# A nanobody against a polymerase beta nucleotidyltransferase domain-containing protein

A tyrosine on a helix near the start of the target chain, surrounded by lysines and hydrophobic residues, marked the site for this nanobody. The target was a polymerase beta nucleotidyltransferase domain-containing protein from Lachnospira eligens. Every structure and outcome here came from computation, and none was measured at the bench.

Target sequence: MSADKGAILNMKYNLPDRILREIVSFAKEHSITKIILFGSRARGTNTERSDIDIAVYGGDFDGFYWDVKEKTHSLLMFDIVQADVSISDELKEEIEKDGVVIYEKA

Starting nanobody sequence: QVQLVESGGGLVQAGGSLRLSCAASGSIFFGDVMGWYRQAPGKERELVAAILGSTRTIYADSVKGRFTISRDNAKNTVYLQMNSLKPEDTAVYYCNFLYGVFTDSGIEEYDYWGKGTPVTVSS

Backbone model:
Amino acid sequence: MSADKGAILNMKYNLPDRILREIVSFAKEHSITKIILFGSRARGTNTERSDIDIAVYGGDFDGFYWDVKEKTHSLLMFDIVQADVSISDELKEEIEKDGVVIYEKA
Amino acid sequence: QVQLVESGGGLVQAGGSLRLSCAASGSIFFGDVMGWYRQAPGKERELVAAILGSTRTIYADSVKGRFTISRDNAKNTVYLQMNSLKPEDTAVYYCNFLYGVFTDSGIEEYDYWGKGTPVTVSS
Repeated sequence: MSADKGAILNMKYNLPDRILREIVSFAKEHSITKIILFGSRARGTNTERSDIDIAVYGGDFDGFYWDVKEKTHSLLMFDIVQADVSISDELKEEIEKDGVVIYEKA
Repeated sequence: QVQLVESGGGLVQAGGSLRLSCAASGSIFFGDVMGWYRQAPGKERELVAAILGSTRTIYADSVKGRFTISRDNAKNTVYLQMNSLKPEDTAVYYCNFLYGVFTDSGIEEYDYWGKGTPVTVSS
């Protein structure tokens, strides 16, 4: 029971552990309210080299964005979208369809 | 808060089919994990199938090829299509909603369970 639950949750995040920890750390530092993983990693159709697509809500987006771009220990490309301002209806629909919440400020 | 209501269980002959439904209500975030577990008398509750988001599925080895999990986000409902049923599939089937996210205070994990729907497969 708990082992199955743990395995399922680990699959949910679908990111290297170091990258996930860094994203969460930057989210805390910049008062981000929510981060949603989308794209191929959220769908489970990714390769190990696929981009990391995240939608970011609230807080200091610019600070978060530049910290992720400059300070993460990753060779992977990040697609970082400011989702609480303005995004296309098409992207909004993709996030609603396949998005996986990875961070939410308590 | 999340409330889960299962339906579709019952008595069926071996080789038959059933479709279980689980209607979810309350504070639901699409793209989180929903699933089905089952518990036979005297046994531990075990995972049957889970769906993450709209397309990522996991099945127990004992049901692969016979059971299919699917999700209708417009209705906040998850389904378990059970084909080629066997007596060993006899159990109470529970719907599960598993919510887990990182927060500024750590990892928060919550699971919500339905009351269960009994399935009996006779030979």

Residues were numbered sequentially along each chain, without an antibody numbering scheme. Each mutant was made from, and compared with, the best design so far, called the working design.

Mutant 1. With threonine in place of Leu52 and leucine in place of Phe102, predicted binding was much weaker. In CDR2, Leu52 had rested against target Lys12. In CDR3, Phe102 had nestled among target Tyr13, Leu20, Val24 and Tyr103, its backbone hydrogen-bonded to target Ile102 and Glu104. The mutant could not be placed reliably, but leucine may have filled that hydrophobic pocket less well.

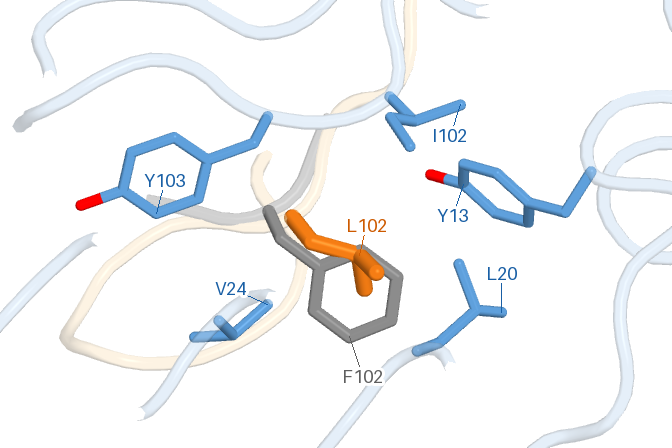
Leucine in place of Phe102 near target Tyr13, Leu20 and Val24, with the old side chain gray, the new one orange and target residues blue. Throughout, dashed lines are the polar contacts of just the one model drawn; only those that persist from model to model count as bonds in the text.

Mutant 2. Valine in place of Phe102 and glycine in place of Thr103 gave a predicted loss. Thr103 had touched target Ala106. No dependable binding geometry emerged; valine offered the pocket less surface, and glycine may have loosened the loop.

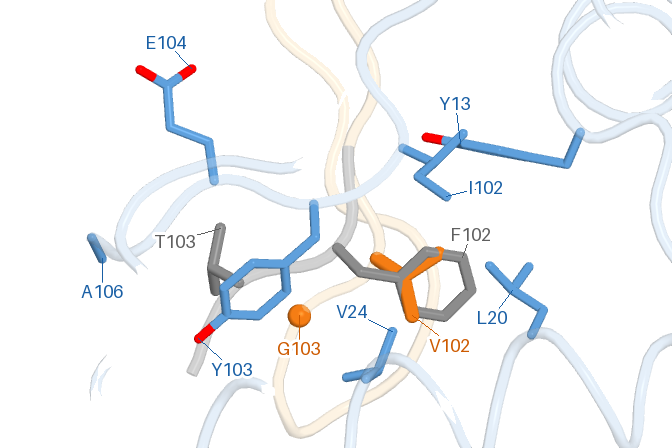
Valine in place of Phe102 and glycine in place of Thr103, with target Tyr13, Val24 and Ala106.

Mutant 3. Lysine in place of Leu98 and serine in place of Phe102 were predicted to destabilize the complex greatly. Leu98, in CDR3, had lain against target Lys5, Ile8 and Leu9. The mutant's position was uncertain, but both replacements put polar groups where hydrophobic ones had fitted.

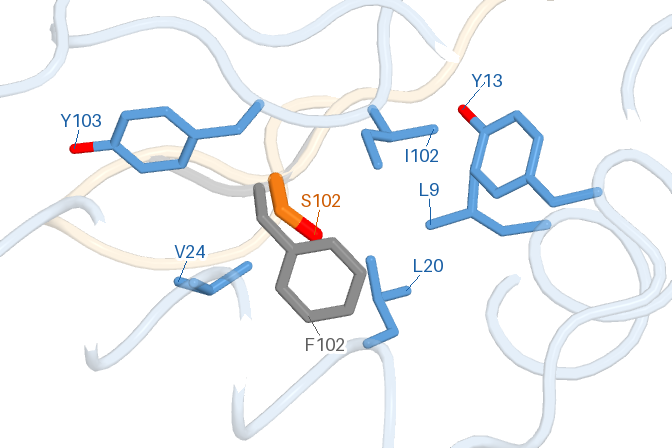
Serine in place of Phe102, with target Tyr13, Leu20 and Val24.

Mutant 4. With tyrosine in place of Arg56 and phenylalanine in place of Thr103, computed binding went down. Tyrosine kept the CDR2 contact with target Arg43 and Gly44 and touched Met11, but lacked arginine's hydrogen bond to the Met11 backbone. Phe103 left target Ala106 and only grazed Lys28, while binder Asp104 lost its bond to the Ala106 backbone. The added rings apparently did not repay those polar contacts.

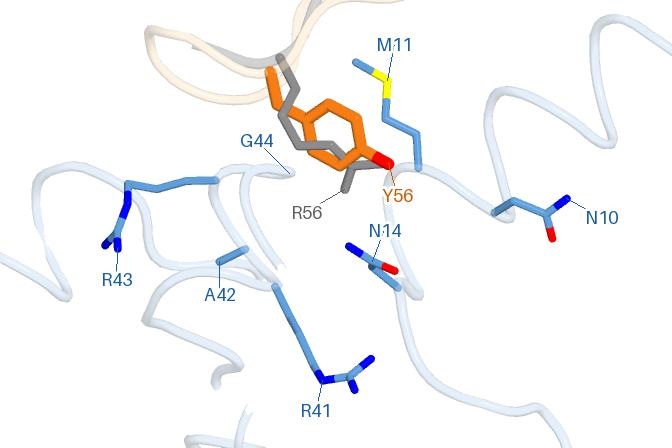
Tyrosine in place of Arg56, with target Met11, Arg43 and Gly44.

Mutant 5. Isoleucine in place of both Val101 and Asp104 underperformed badly in silico. In CDR3, binder Val101 had met the target strand at Val101, Ile102 and Glu104, while Asp104 had touched target Lys28 and bonded to the Ala106 backbone. No trustworthy complex was modelled, though isoleucine's side chain could not have supplied that bond.

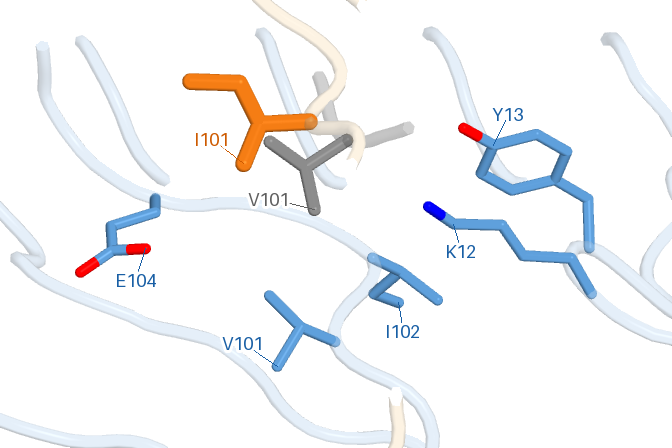
Isoleucine in place of binder Val101, with target Val101, Ile102 and Glu104.

Mutant 6. Threonine in place of Asp32 and aspartate in place of Leu52 brought a large predicted loss. Both originals had engaged target Lys12, Asp32 through a salt bridge from CDR1. The model settled on no clear arrangement, so moving the negative charge to position 52 seemed a poor substitute.

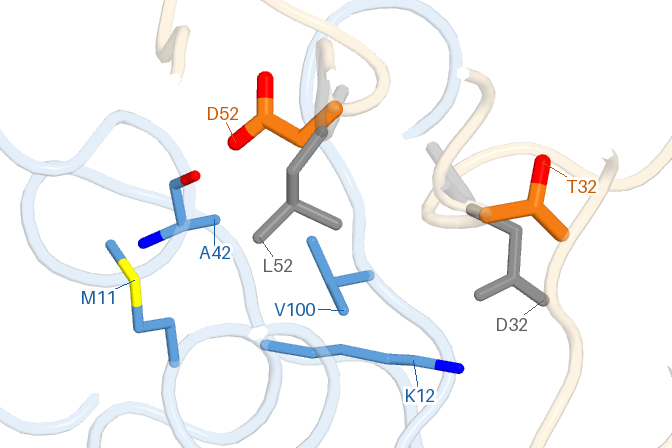
Threonine in place of Asp32 and aspartate in place of Leu52, laid onto the earlier design's pose near target Met11 and Lys12.

Mutant 7. With histidine in place of Tyr99 and tyrosine in place of Glu109, computed binding fell sharply. In CDR3, Tyr99 had hydrogen-bonded to target Glu104, and Glu109 had touched target Leu9. Placement was unreliable, and the old contacts alone did not explain so large a drop.

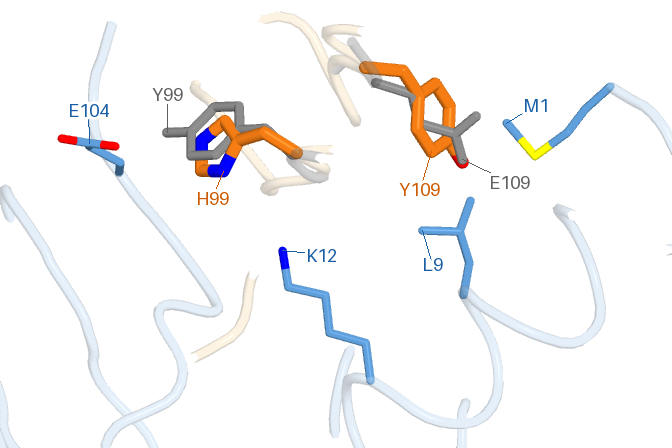
Histidine in place of Tyr99 and tyrosine in place of Glu109, with target Leu9 and Glu104.

Mutant 8. Isoleucine in place of Arg56 and phenylalanine in place of Leu98 made predicted binding weaker. Where this mutant sat remained unclear. Isoleucine could not reproduce arginine's bond to the target Met11 backbone, and phenylalanine may have crowded target Ile8.

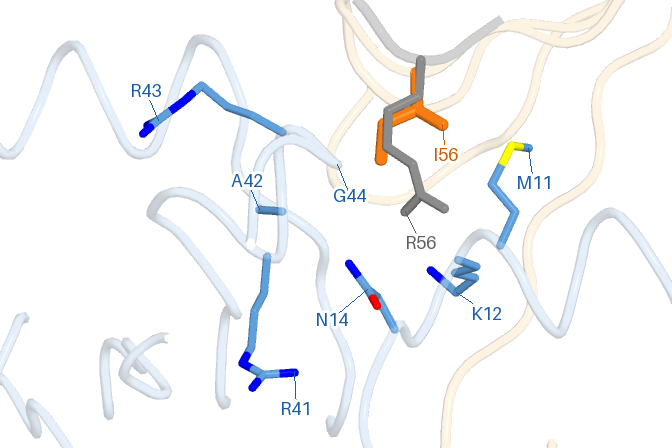
Isoleucine in place of Arg56, with target Met11, Arg43 and Gly44.

Mutant 9. Histidine in place of Thr57 and lysine in place of Ser105 gave a predicted gain, and this became the working design. Neither original had touched the target steadily, nor did His57 in CDR2, while the new CDR3 lysine just brushed target Ala106. Binder Phe30 gained contact with target Val101, and Arg56 with target Lys12, although Tyr99 lost its hydrogen bond. Any benefit was probably indirect.

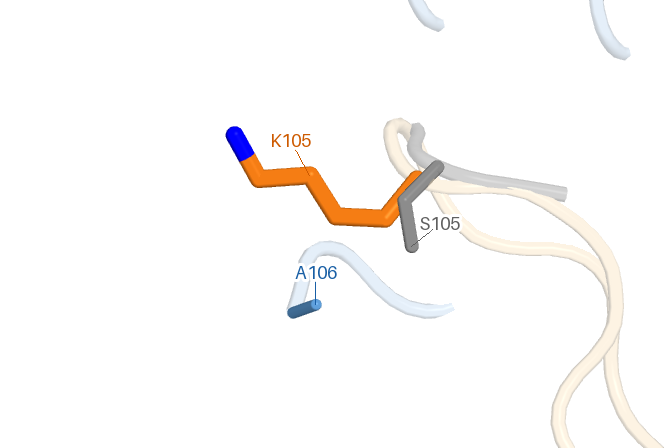
Lysine in place of Ser105, with target Ala106.

Mutant 10. With aspartate in place of Gly31 and lysine in place of Asp111, predicted binding was far weaker. Gly31, in CDR1, had skimmed target Lys12, Gly99 and Val100; Asp111, in CDR3, had formed a salt bridge with target Lys5. No convincing complex resulted. Aspartate may have lacked room, and the charge reversal probably turned attraction into repulsion.

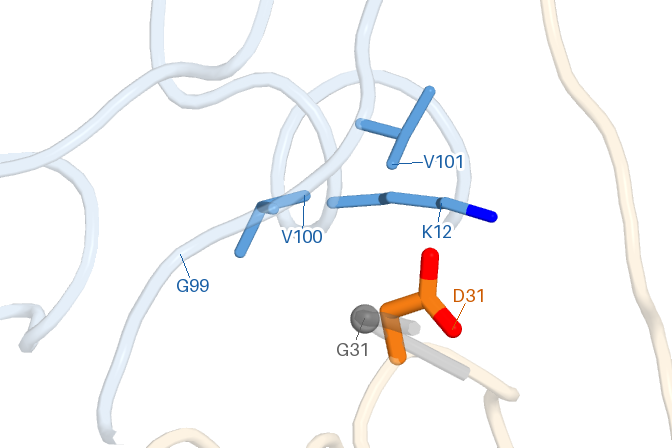
Aspartate in place of Gly31, with target Lys12, Gly99 and Val100.

Mutant 11. Valine in place of Leu52 and leucine in place of Gly100 were predicted to stabilize the complex, and both were carried forward. Val52 kept contact with target Lys12 and added Met11. Leu100, in CDR3, preserved glycine's backbone bonds to target Lys12 and Tyr13 while reaching Leu9, plausibly covering more of the hydrophobic helix face. Binder Leu47 and Ile58 also gained target Asp4 and Ala7, respectively, while Phe30 traded target Ile36, Ile95 and Glu96 for Asp98.

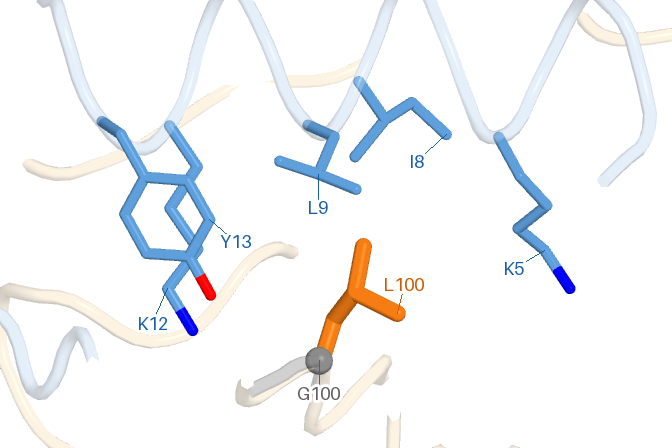
Leucine in place of Gly100, with target Leu9, Lys12 and Tyr13.

Mutant 12. With alanine in place of Ile107 and glycine in place of Glu109, the nanobody underperformed in silico. Ile107, in CDR3, had lightly touched target Met1 and Leu9; alanine brushed only Met1. Glycine removed the salt bridge that Glu109 by then made with target Lys5, a likely cost. Binder Val101 and Asp104 also lost contacts near the target's C-terminus.

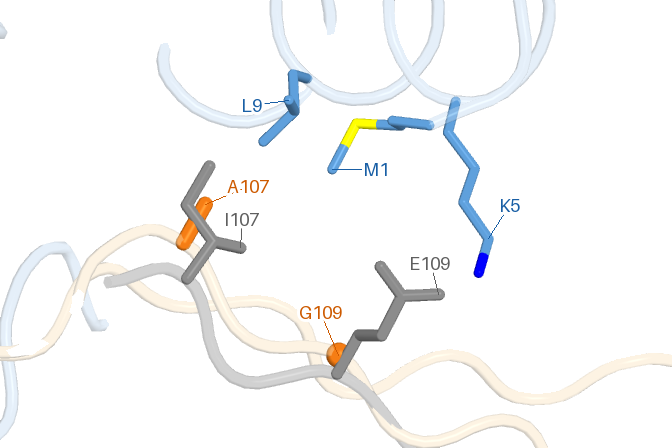
Alanine in place of Ile107 and glycine in place of Glu109, with target Met1, Lys5 and Leu9.

Mutant 13. Alanine in place of Val52 and glutamate in place of Leu100 sent computed binding steeply down. Ala52 retained target Met11 but lost Lys12, and Arg56 lost a bond to the Lys12 backbone. Glu100 kept leucine's contacts and added a hydrogen bond to target Tyr13, and Asp32 regained its salt bridge. Those gains may have been outweighed by looser CDR2 packing and the cost of a charge beside target Leu9.

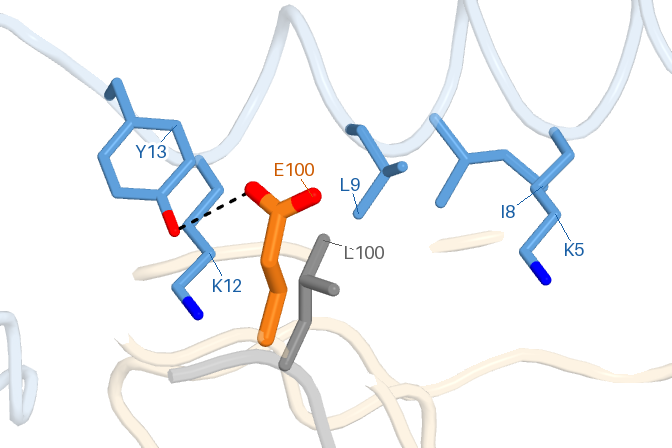
Glutamate in place of Leu100, with target Leu9, Lys12 and Tyr13.

Mutant 14. Threonine in place of His57 and proline in place of Phe102 were predicted to destabilize the complex. Position 57 grazed target Met11 either way. Proline touched target Tyr13, Val24 and Ile102, but lost Leu9, Leu20, Tyr103 and the backbone bond to Ile102, suggesting a partly emptied pocket and weaker strand pairing.

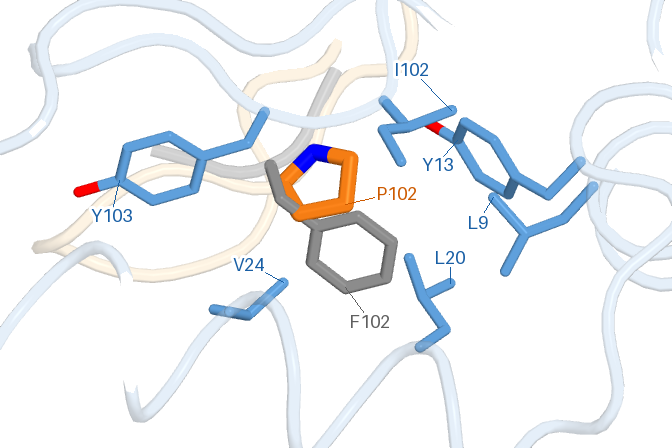
Proline in place of Phe102, with target Tyr13, Leu20, Val24 and Ile102.

Mutant 15. With leucine in place of Ile107 and aspartate in place of Glu109, predicted binding was stronger, and this became the working design. Leu107 settled against target Met1 and Leu9, which isoleucine had only skimmed. Asp109 kept the salt bridge and also lay against target Lys5, while Leu100 gained target Ile8. Similar chemistry in a different shape seemed to fit the helix more closely.

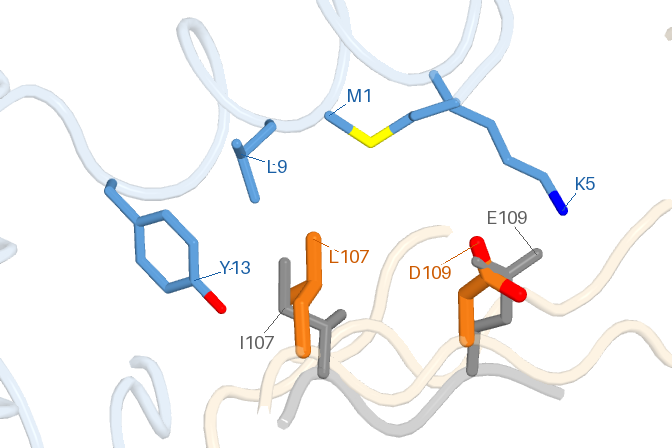
Leucine in place of Ile107 and aspartate in place of Glu109, with target Met1, Lys5 and Leu9.

Mutant 16. Serine in place of Ile51 and glutamate in place of Leu98 produced a large predicted loss. Serine gave up a faint CDR2 contact with target Met11. Glutamate only brushed target Ser2 and Ile8, probably suiting the latter less than leucine had. In CDR1, Phe29 lost target Val101, and Phe30 lost Lys97 and Asp98.

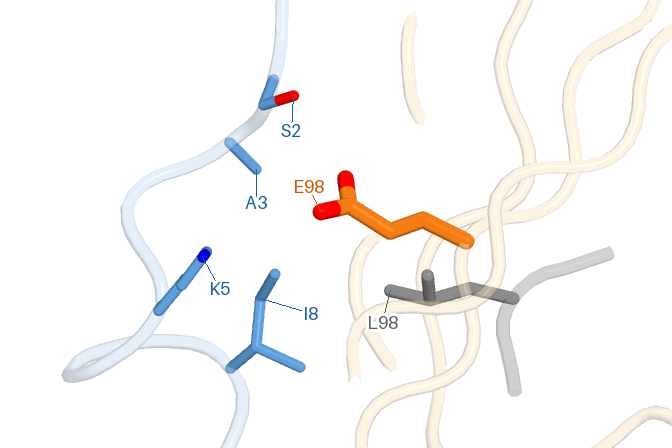
Glutamate in place of Leu98, with target Ser2, Lys5 and Ile8.

Mutant 17. With serine in place of Ile51 and alanine in place of Phe102, computed binding dropped heavily. Ala102 made backbone bonds to target Tyr13 and Glu104, but lost the pocket contacts and the bond to target Ile102. Binder Phe29, Val33 and Leu47 also lost contacts. The vacant pocket was a likely cause, though Ser51, again out of touch with the target, may have contributed.

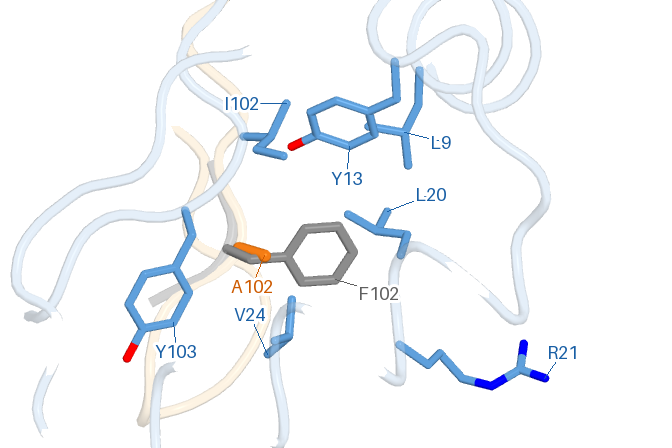
Alanine in place of Phe102, with target Tyr13, Leu20, Val24 and Tyr103.

Mutant 15 was the best design overall, carrying Val52, His57, Leu100, Lys105, Leu107 and Asp109. Its interface was modelled with confidence, and its predicted binding was far stronger than that of the starting nanobody.

Final nanobody sequence: QVQLVESGGGLVQAGGSLRLSCAASGSIFFGDVMGWYRQAPGKERELVAAIVGSTRHIYADSVKGRFTISRDNAKNTVYLQMNSLKPEDTAVYYCNFLYLVFTDKGLEDYDYWGKGTPVTVSS

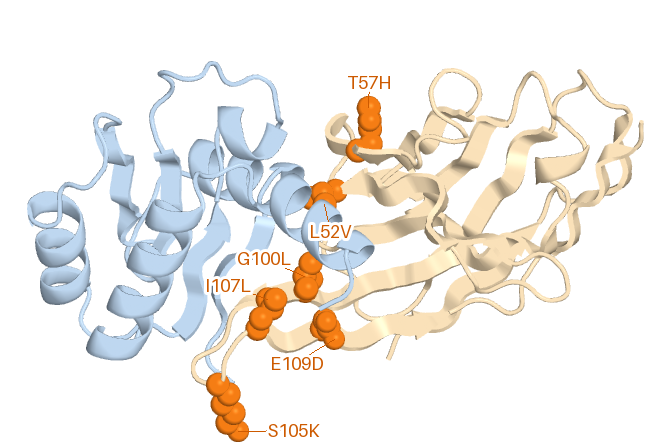
The whole final complex, with the target pale blue, the binder pale orange and side chains that differ from the start as orange spheres.

Because replacements came in pairs, the preferences at single positions remained inferences. The predictions favored phenylalanine at binder position 102, filling the pocket around target Tyr13, Leu20, Val24 and Tyr103 while pairing its backbone with the target strand. They favored aliphatic side chains against the target's first helix, with leucine at 98, 100 and 107 and valine at 52. Around that core, they favored Arg56 bonding to the target backbone near Met11, Asp104 bonding to that of Ala106, and acidic residues at 109 and 111 facing target Lys5. On these predictions, a designer should avoid shrinking Phe102, putting charges at 98 or 100, giving up Arg56's hydrogen bonds, and removing or reversing the negative charges beside target Lys5.